Engineer: The target is a bacterial rRNA small subunit methyltransferase F RNA-binding PUA-like domain-containing protein, with this sequence: MAGEDDRRQVFSRVERRFGISESVFDDYLLFKRKRSWWLLRNTPLLQSASRFKVAGIGLRAFQQVGKYVKPSTRMIQMFGHLATKASVEMDEVQLHKLVGGDPVNAELDMEDGYVILSFEGYILGLGLLIDGRIHSQIPRKELSFS

The starting minibinder is: NPPLLDEKELEENEPELIELLRAVAPGPGLMELEQLYKNKDGKEKSVTYTIEVDEDRKIIKIKKKINN

Modelled complex:
């Protein structure tokens, strides 16, 4: 189970980039395995289910990728609606380019890094902003279903 | 390849496990849960459950892998 410093580092970086409050995660345990962080709901059943002696893991929510904390698609689907920053609404032309595997030019007033992609108010998944271009981080098989 | 478990059979035989898995799931999707136990020789072993849950935290798929 991740310590207090690890929780603060991960969740403060998430709050700084996406505006998702650290307090959103108060009901979750955070577990670190190698370069990934996992979420598990904190429930009294963990203590009362002593014969199962849970070591954790849960849902993989973040991965350290170089200097970035990369959210997983599941994390974005669960918490992305709470984001106040780094959310980018796609139009139809941009979505078509992303589905085709092409980066999308973007005039964004934000630092390079991960962004949340949406279309018509629905969260698509994760993108990566580098040098004024957004590259899809959505698994290709999910993009090919229109 | 870990075999798929029948959720209905598991609920009947291991209701405490199913209740725990539903309670700890953060939301819909795939998750893993590692359970530690000691075998007859006192050696610590683990079981990994790979679970897919729906929006109501109902288990759609569950696989069990015994680790060494």
């Amino acid at each position: 189970m991740a310590g207090e410093d690890d929780r603060r580092q991960v969740f403060s970086r998430v709050e700084r980039r996406f505006g998702i409050s650290e307090s959103v995660f108060d009901d979750y345990l955070l577990f670190k395995r190698k370069r990934s962080w996992w979420l598990l709901r904190n429930t009294p059943l963990l203590q009362s289910a002593s014969r199962f002696k849970v070591a954790g893991i849960g849902l993989r929510a973040f991965q350290q990728v170089g200097k970035y904390v990369k959210p997983s698609t599941r994390m974005i689907q669960m918490f992305g609606h709470l984001a106040t920053k780094a959310s980018v609404e796609m139009d139809e032309v941009q979505l078509h380019k992303l589905v085709g595997g092409d980066p999308v030019n973007a005039e964004l007033d934000m630092e390079d890094g991960y962004v949340i992609l949406s279309f018509e108010g629905y969260i698509l998944g994760l993108g990566l902003l580098i040098d004024g271009r957004i590259h899809s981080q959505i698994p290709r098989k999910e993009l090919s279903f229109s | 390849n870990p075999p798929l478990l029948d959720e209905k059979e598991l609920e009947e035989n291991e209701p405490e496990l199913i209740e725990l898995l539903r309670a700890v799931a953060p939301g819909p999707g795939l998750m893993e849960l590692e359970q530690l136990y000691k075998n007859k020789d006192g050696k610590e072993k683990s079981v990994t459950y790979t679970i897919e849950v729906d929006e109501d935290r109902k288990i759609i798929k569950i696989k069990k892998k015994i680790n060494n």

How does it sit?

Analyst: The structures and binding changes here are all computed, not measured. The binder's first helix lies against target Leu45, Leu46, Ala49 and Phe52. Its first strand makes backbone hydrogen bonds along the target from Lys53 to Gly58, and the loop between them reaches target Tyr28, Leu59 and Met78.

Engineer: The first design mutates the binder with Glu16Asn and Pro26Leu. Glu16 forms a salt bridge with target Arg51 and touches Phe52, while Pro26 meets target Tyr28, Leu59 and Met78. Which way would binding move?

Analyst: Downward, most likely, with no reliable placement on the target. Asparagine cannot keep the salt bridge, but either mutation could be responsible.

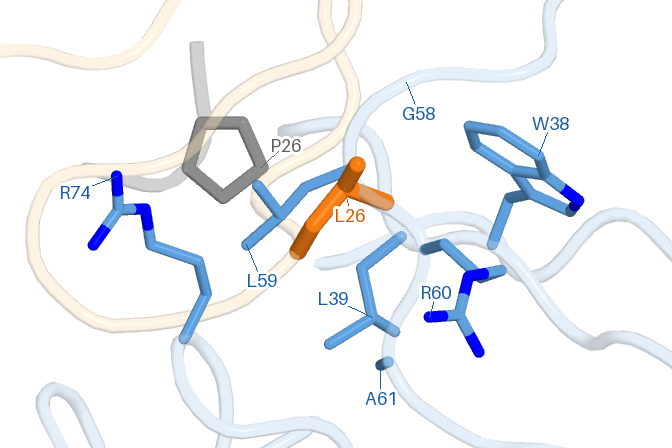
Pro26Leu overlaid on the parent pose near target Gly58 and Leu59, with the old side chain gray, the new one orange and target residues blue. Only one of the repeated predictions is pictured each time, with dashes for its possible hydrogen bonds; only those that persist from model to model count as bonds in the text.

Engineer: Take Leu20Trp with Glu32Asp. Helix residue Leu20 touches target Leu45, Leu46, Ala49 and Phe52. Strand residue Glu32 rests on target Trp38 and bonds to Gly58 through its backbone. How does this compare with the start?

Analyst: It is predicted to bind better and becomes the parent sequence. Trp20 hydrogen-bonds to the target's Leu45 backbone and reaches Val54 and Ile57, though it leaves Leu46. Asp32 keeps the old contacts and adds a salt bridge to target Arg74. Either could explain the gain.

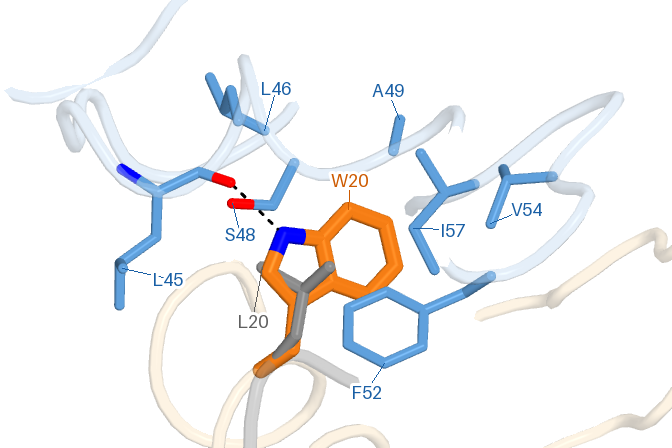
Leu20Trp among target Leu45, Ala49, Phe52, Val54 and Ile57.

Engineer: Loop residue Gly27 grazes target Met78, and strand residue Leu33 lies on target Val54 and Ile57. Is the binder worse after Gly27Asn and Leu33Val?

Analyst: Yes, far worse in the prediction, which finds no convincing complex. Valine may be too short for that hydrophobic patch, or the loop may need glycine's flexibility.

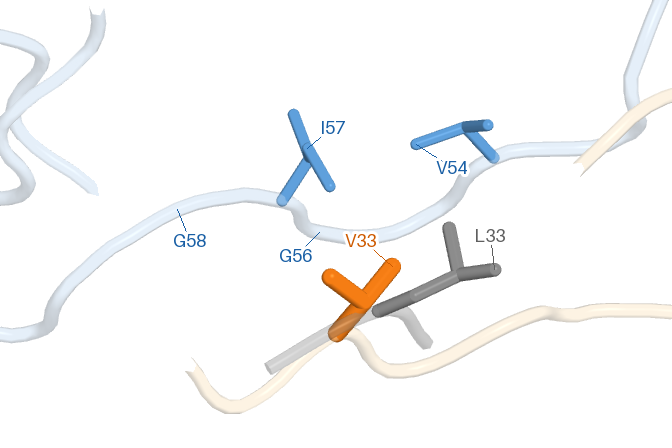
Leu33Val overlaid on the parent pose beside target Val54 and Ile57.

Engineer: Suppose the parent sequence acquires Pro28Val and Glu34Asp. Loop residue Pro28 only brushes target Met78. Glu34 forms a salt bridge with target Arg33 and backbone bonds with Ala55 and Gly56. Where would binding go?

Analyst: Sharply downward, most likely, and the pose is uncertain. Aspartate keeps the charge but has less reach and suits strands poorly, though Val28 may contribute.

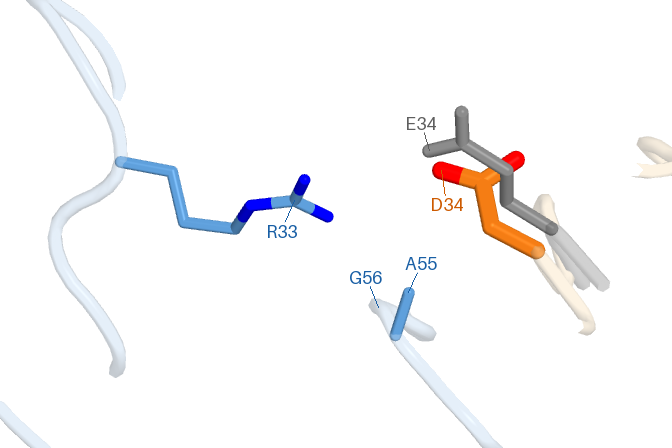
Glu34Asp near target Arg33, Ala55 and Gly56.

Engineer: What about Leu17Gln with Glu34Thr? Helix residue Leu17 leans on target Phe52, and Glu34 has the same salt bridge and backbone bonds.

Analyst: Predicted binding is much weaker, with no dependable pose. Glutamine puts a polar group against an aromatic ring, and threonine gives up the charge. Both could matter.

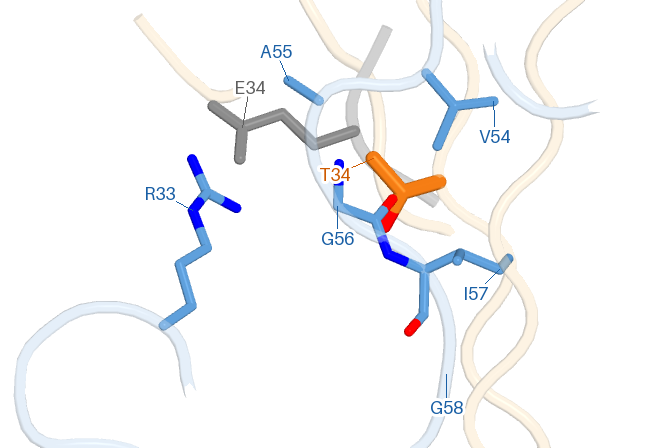
Glu34Thr overlaid on the parent pose near target Arg33, Ala55 and Gly56.

Engineer: Does Pro28Ala alone, at that light contact with target Met78, make a worse binder?

Analyst: No, it is expected to bind about the same, and the parent sequence stays. Alanine also just skims Met78, so the proline ring seems dispensable.

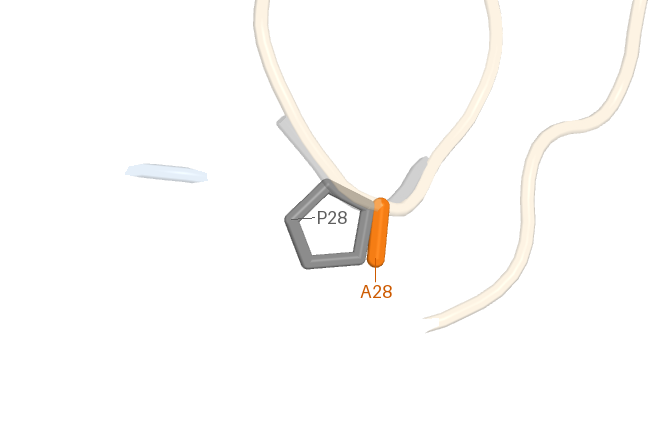
Pro28Ala, with no target residue close enough to be drawn.

Engineer: In the first strand, Leu30 rests on target Arg74 and Met31 on target Gly58. Which direction would Leu30Pro and Met31Tyr take binding?

Analyst: Steeply downward, by prediction, leaving no trustworthy pose. Proline lacks a backbone NH and may distort the strand, while tyrosine may crowd the target's backbone.

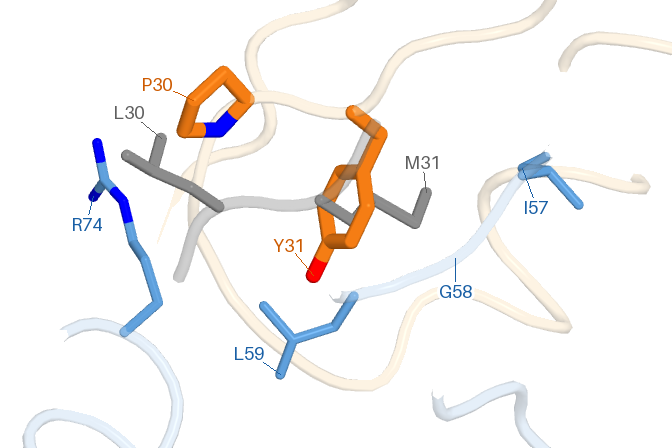
Leu30Pro and Met31Tyr near target Ile57, Gly58, Leu59 and Arg74.

Engineer: Leu17 contacts target Phe52, and loop residue Ala25 just reaches target Arg41. Following Leu17Trp and Ala25Tyr, how does the binder compare?

Analyst: It is modelled as binding far worse, without a settled position. Both mutations add large rings, and either site may lack the room.

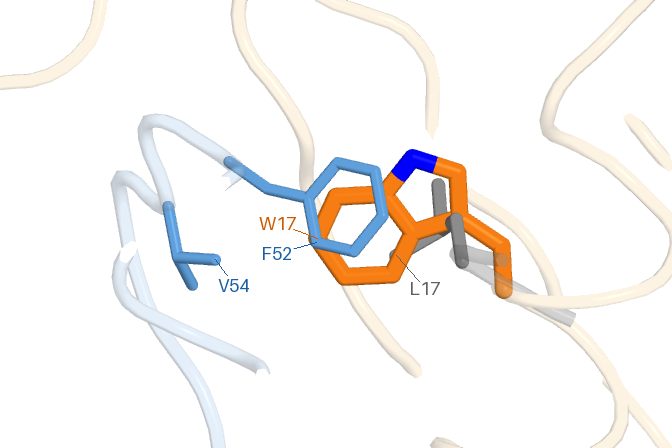
Leu17Trp beside target Phe52 and Val54.

Engineer: Ala25 sits near target Arg41 and Leu30 against target Arg74. Is the binder worse with Ala25Asp and Leu30Tyr?

Analyst: Yes, predicted binding falls a long way, and no clear arrangement emerges. Aspartate and tyrosine can both pair with arginine, but proximity alone apparently isn't enough.

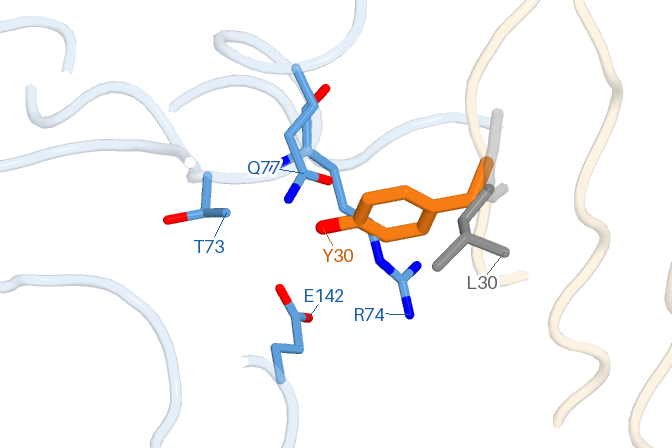
Leu30Tyr overlaid on the parent pose near target Thr73, Arg74 and Gln77.

Engineer: Now pair Leu30Tyr, at that Arg74 contact, with Leu21Ile. Helix residue Leu21 has only a glancing contact with target Ile57. Which way would binding move?

Analyst: Far downward, most likely, with the placement unresolved. Tyr30 is common to both designs, which makes it a suspect, although isoleucine's branching could also unsettle the helix.

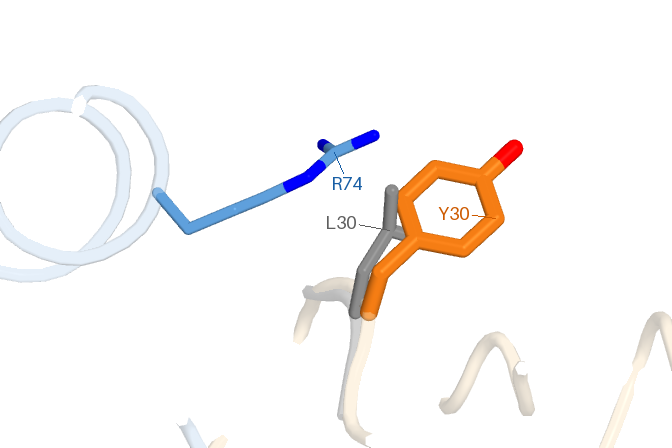
Leu30Tyr beside target Arg74.

Engineer: Trp20 bonds to the target's Leu45 backbone and touches Leu45, Ala49, Phe52, Val54 and Ile57. How does the reversal Trp20Leu compare?

Analyst: It is predicted to bind far better and becomes the parent sequence. Leu20 meets target Leu45, Leu46 and Ile57, while binder Leu21, Ala23 and Pro26 gain contacts with target Ile57, Thr43 and Leu39, respectively. The smaller side chain probably lets the helix settle. Only Glu32Asp now differs from the start, so the earlier gain belongs to it, plausibly through the Arg74 salt bridge.

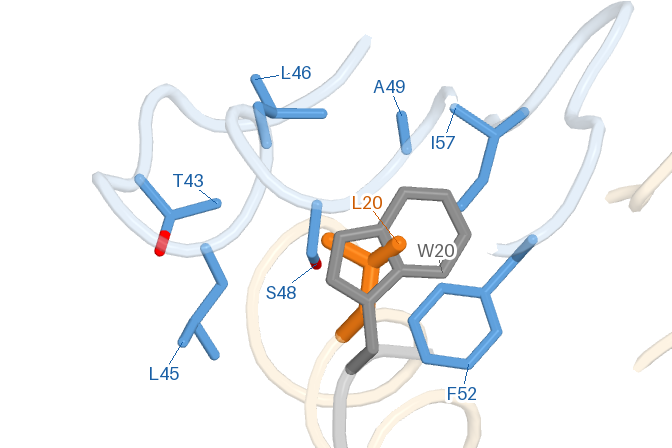
Trp20Leu among target Leu45, Leu46, Phe52 and Ile57.

Engineer: Is the binder worse after Ala25Lys alone, where alanine grazes target Arg41?

Analyst: Yes, much worse by prediction, with no credible pose. Repulsion from Arg41 is possible, but designs carrying tyrosine or aspartate here also lose, so a need for a small residue fits more broadly.

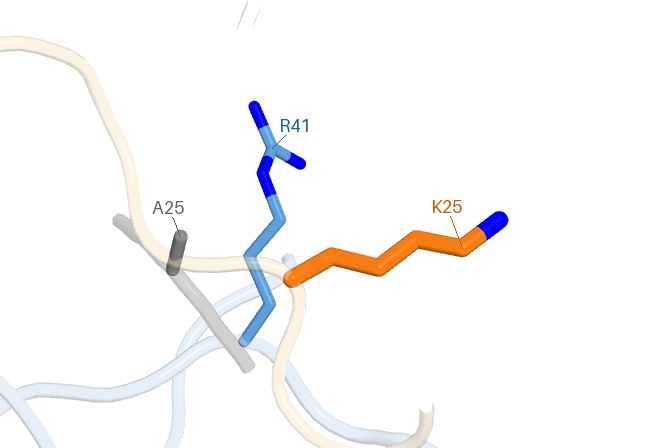
Ala25Lys overlaid on the parent pose beside target Arg41.

Engineer: Leu20 sits against target Leu45, Leu46 and Ile57, and Pro28 skims target Met78. Where would Leu20Asp and Pro28Trp send binding?

Analyst: Strongly downward, most likely, and no pose is well supported. Burying a charge among hydrophobic residues is a plausible cause, though Trp28's effect cannot be separated.

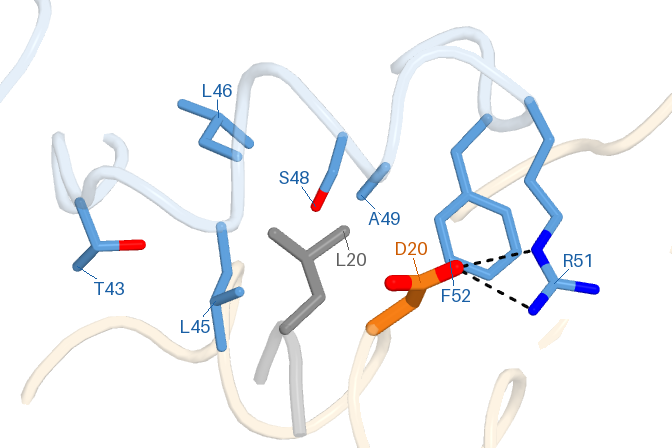
Leu20Asp near target Leu45, Leu46, Ala49 and Phe52.

Engineer: Helix residue Asn13 has no steady target contact, and strand residue Gln35 hydrogen-bonds to the backbone of target Phe52. How does the binder fare with Asn13Phe and Gln35Leu?

Analyst: It is predicted to bind better, and both mutations join the parent sequence. Phe13 and Leu35 each press against target Phe52, and binder Pro2 gains contacts with target Arg51, Phe52 and Lys53. Enclosing the ring in nonpolar groups seems to outweigh the lost hydrogen bond and some lost helix contacts, but neither mutation can be credited alone.

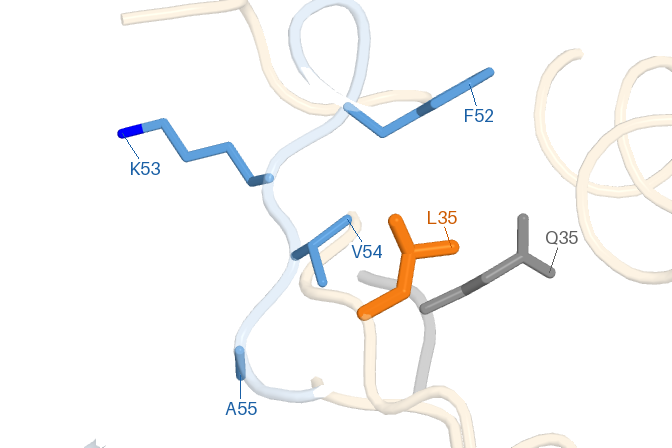
Gln35Leu near target Phe52, Lys53 and Val54.

Engineer: Leu17 also touches target Phe52. Does Leu17Asp make the binder worse?

Analyst: Yes, expected binding drops steeply, and the pose becomes unreliable. A charge probably disrupts the nonpolar cover on Phe52. Together with the glutamine and tryptophan designs, this suggests a preference for a medium-sized hydrophobic residue.

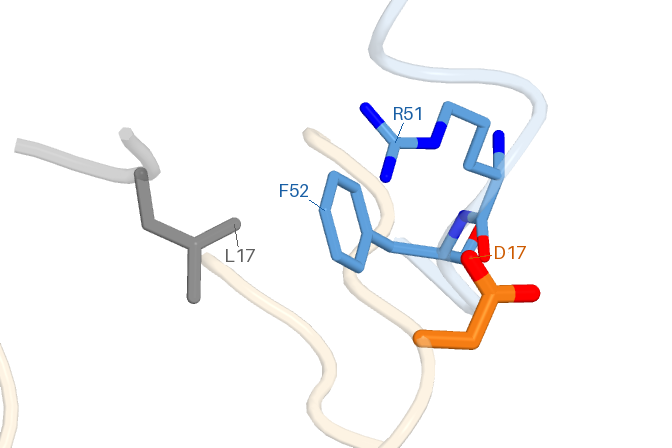
Leu17Asp overlaid on the parent pose beside target Arg51 and Phe52.

Engineer: Val24, at the helix's end, touches target Leu40 and Ile57 and makes a backbone bond with Arg41. Which way would Val24Asp move binding?

Analyst: Far downward, most likely, with no firm placement. Despite the nearby arginine, the side chain faces hydrophobic residues, which probably cannot compensate for stripping water from a carboxylate.

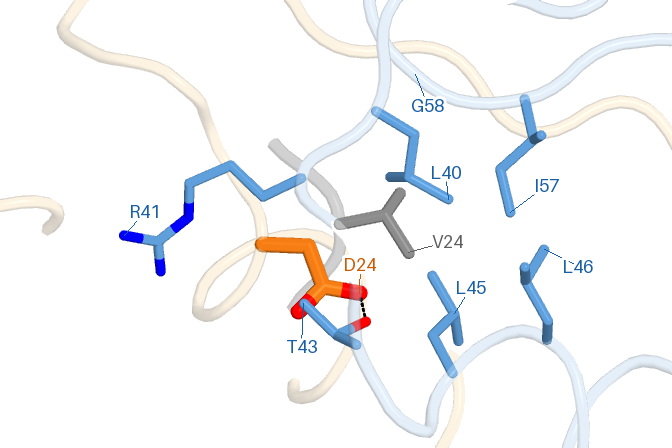
Val24Asp near target Leu40, Arg41 and Ile57.

Engineer: Consider Pro26Leu with Leu36Ile. Pro26 now contacts target Tyr28, Leu39, Leu40, Leu59 and Met78, while strand residue Leu36 touches target Lys53 and bonds to its backbone. How does this compare?

Analyst: Predicted binding is comparable, so the parent sequence stays. Both keep their contacts. Leu26 adds target Phe79 and a backbone bond to Arg41, and Ile36 adds target Ala55. Binder Pro2 and Leu4 lose contacts, perhaps offsetting that. Leucine's apparent tolerance at position 26 casts suspicion on Glu16Asn in the first design, though the background differs.

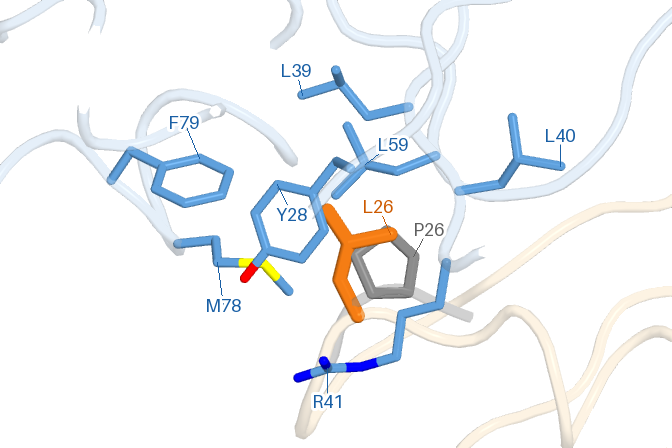
Pro26Leu among target Tyr28, Leu39, Leu59, Met78 and Phe79.

Engineer: Is the binder worse after Val24Gln, replacing the valine against target Leu40 and Ile57?

Analyst: Yes, it is predicted to bind far worse. Gln24 keeps Leu40 and hydrogen-bonds to target Thr43 and the Arg41 backbone, but loses Ile57. Binder Pro26 also loses target Leu39, Leu40 and Leu59. As with aspartate, polar chemistry seems a poor substitute for valine's fit.

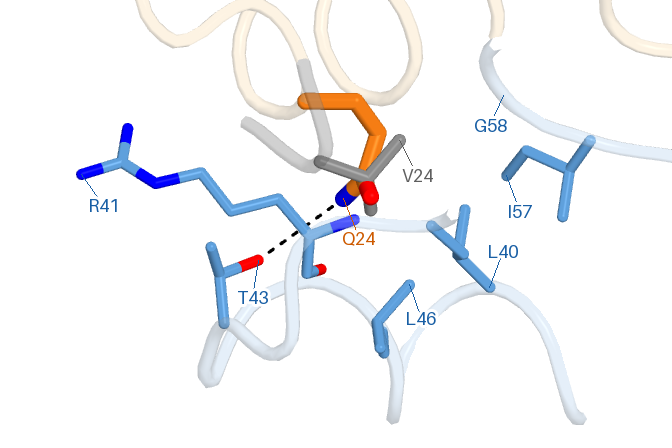
Val24Gln near target Leu40, Arg41, Thr43 and Ile57.

Engineer: Which design is best overall?

Analyst: The one carrying Asn13Phe, Glu32Asp and Gln35Leu, which has a confidently modelled interface and is predicted to bind far better than the start: NPPLLDEKELEEFEPELIELLRAVAPGPGLMDLELLYKNKDGKEKSVTYTIEVDEDRKIIKIKKKINN

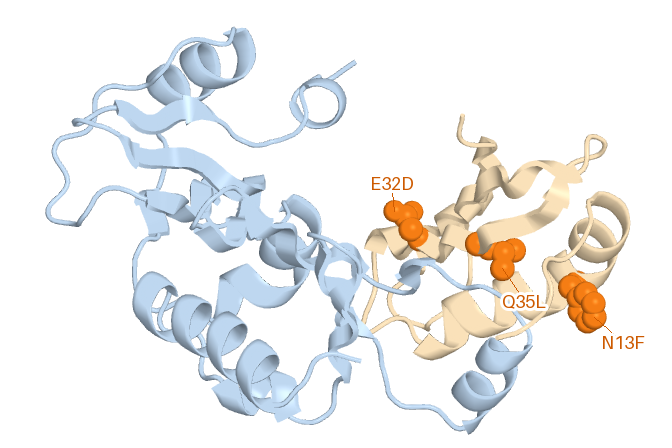
The final complex, with the target pale blue, the binder pale orange and side chains that differ from the start as orange spheres.

Engineer: What does this target want from a binder?

Analyst: The predictions favor nonpolar cover around target Phe52, supplied by binder Phe13, Leu17 and Leu35. They favor modest hydrophobic side chains around target Ile57, from binder Leu20, Val24 and Leu33, with Pro26 filling the neighboring patch. The strand should keep its backbone pairing, with Asp32 facing target Arg74. Retaining binder Glu16, Leu30, Met31 and Glu34 looks prudent, although none is changed alone.

They disfavor charge at binder position 17, polar residues at 24, tryptophan or probably charge at 20, and anything much larger than alanine at 25. Extra hydrogen bonds do not appear to repay a disturbed hydrophobic fit.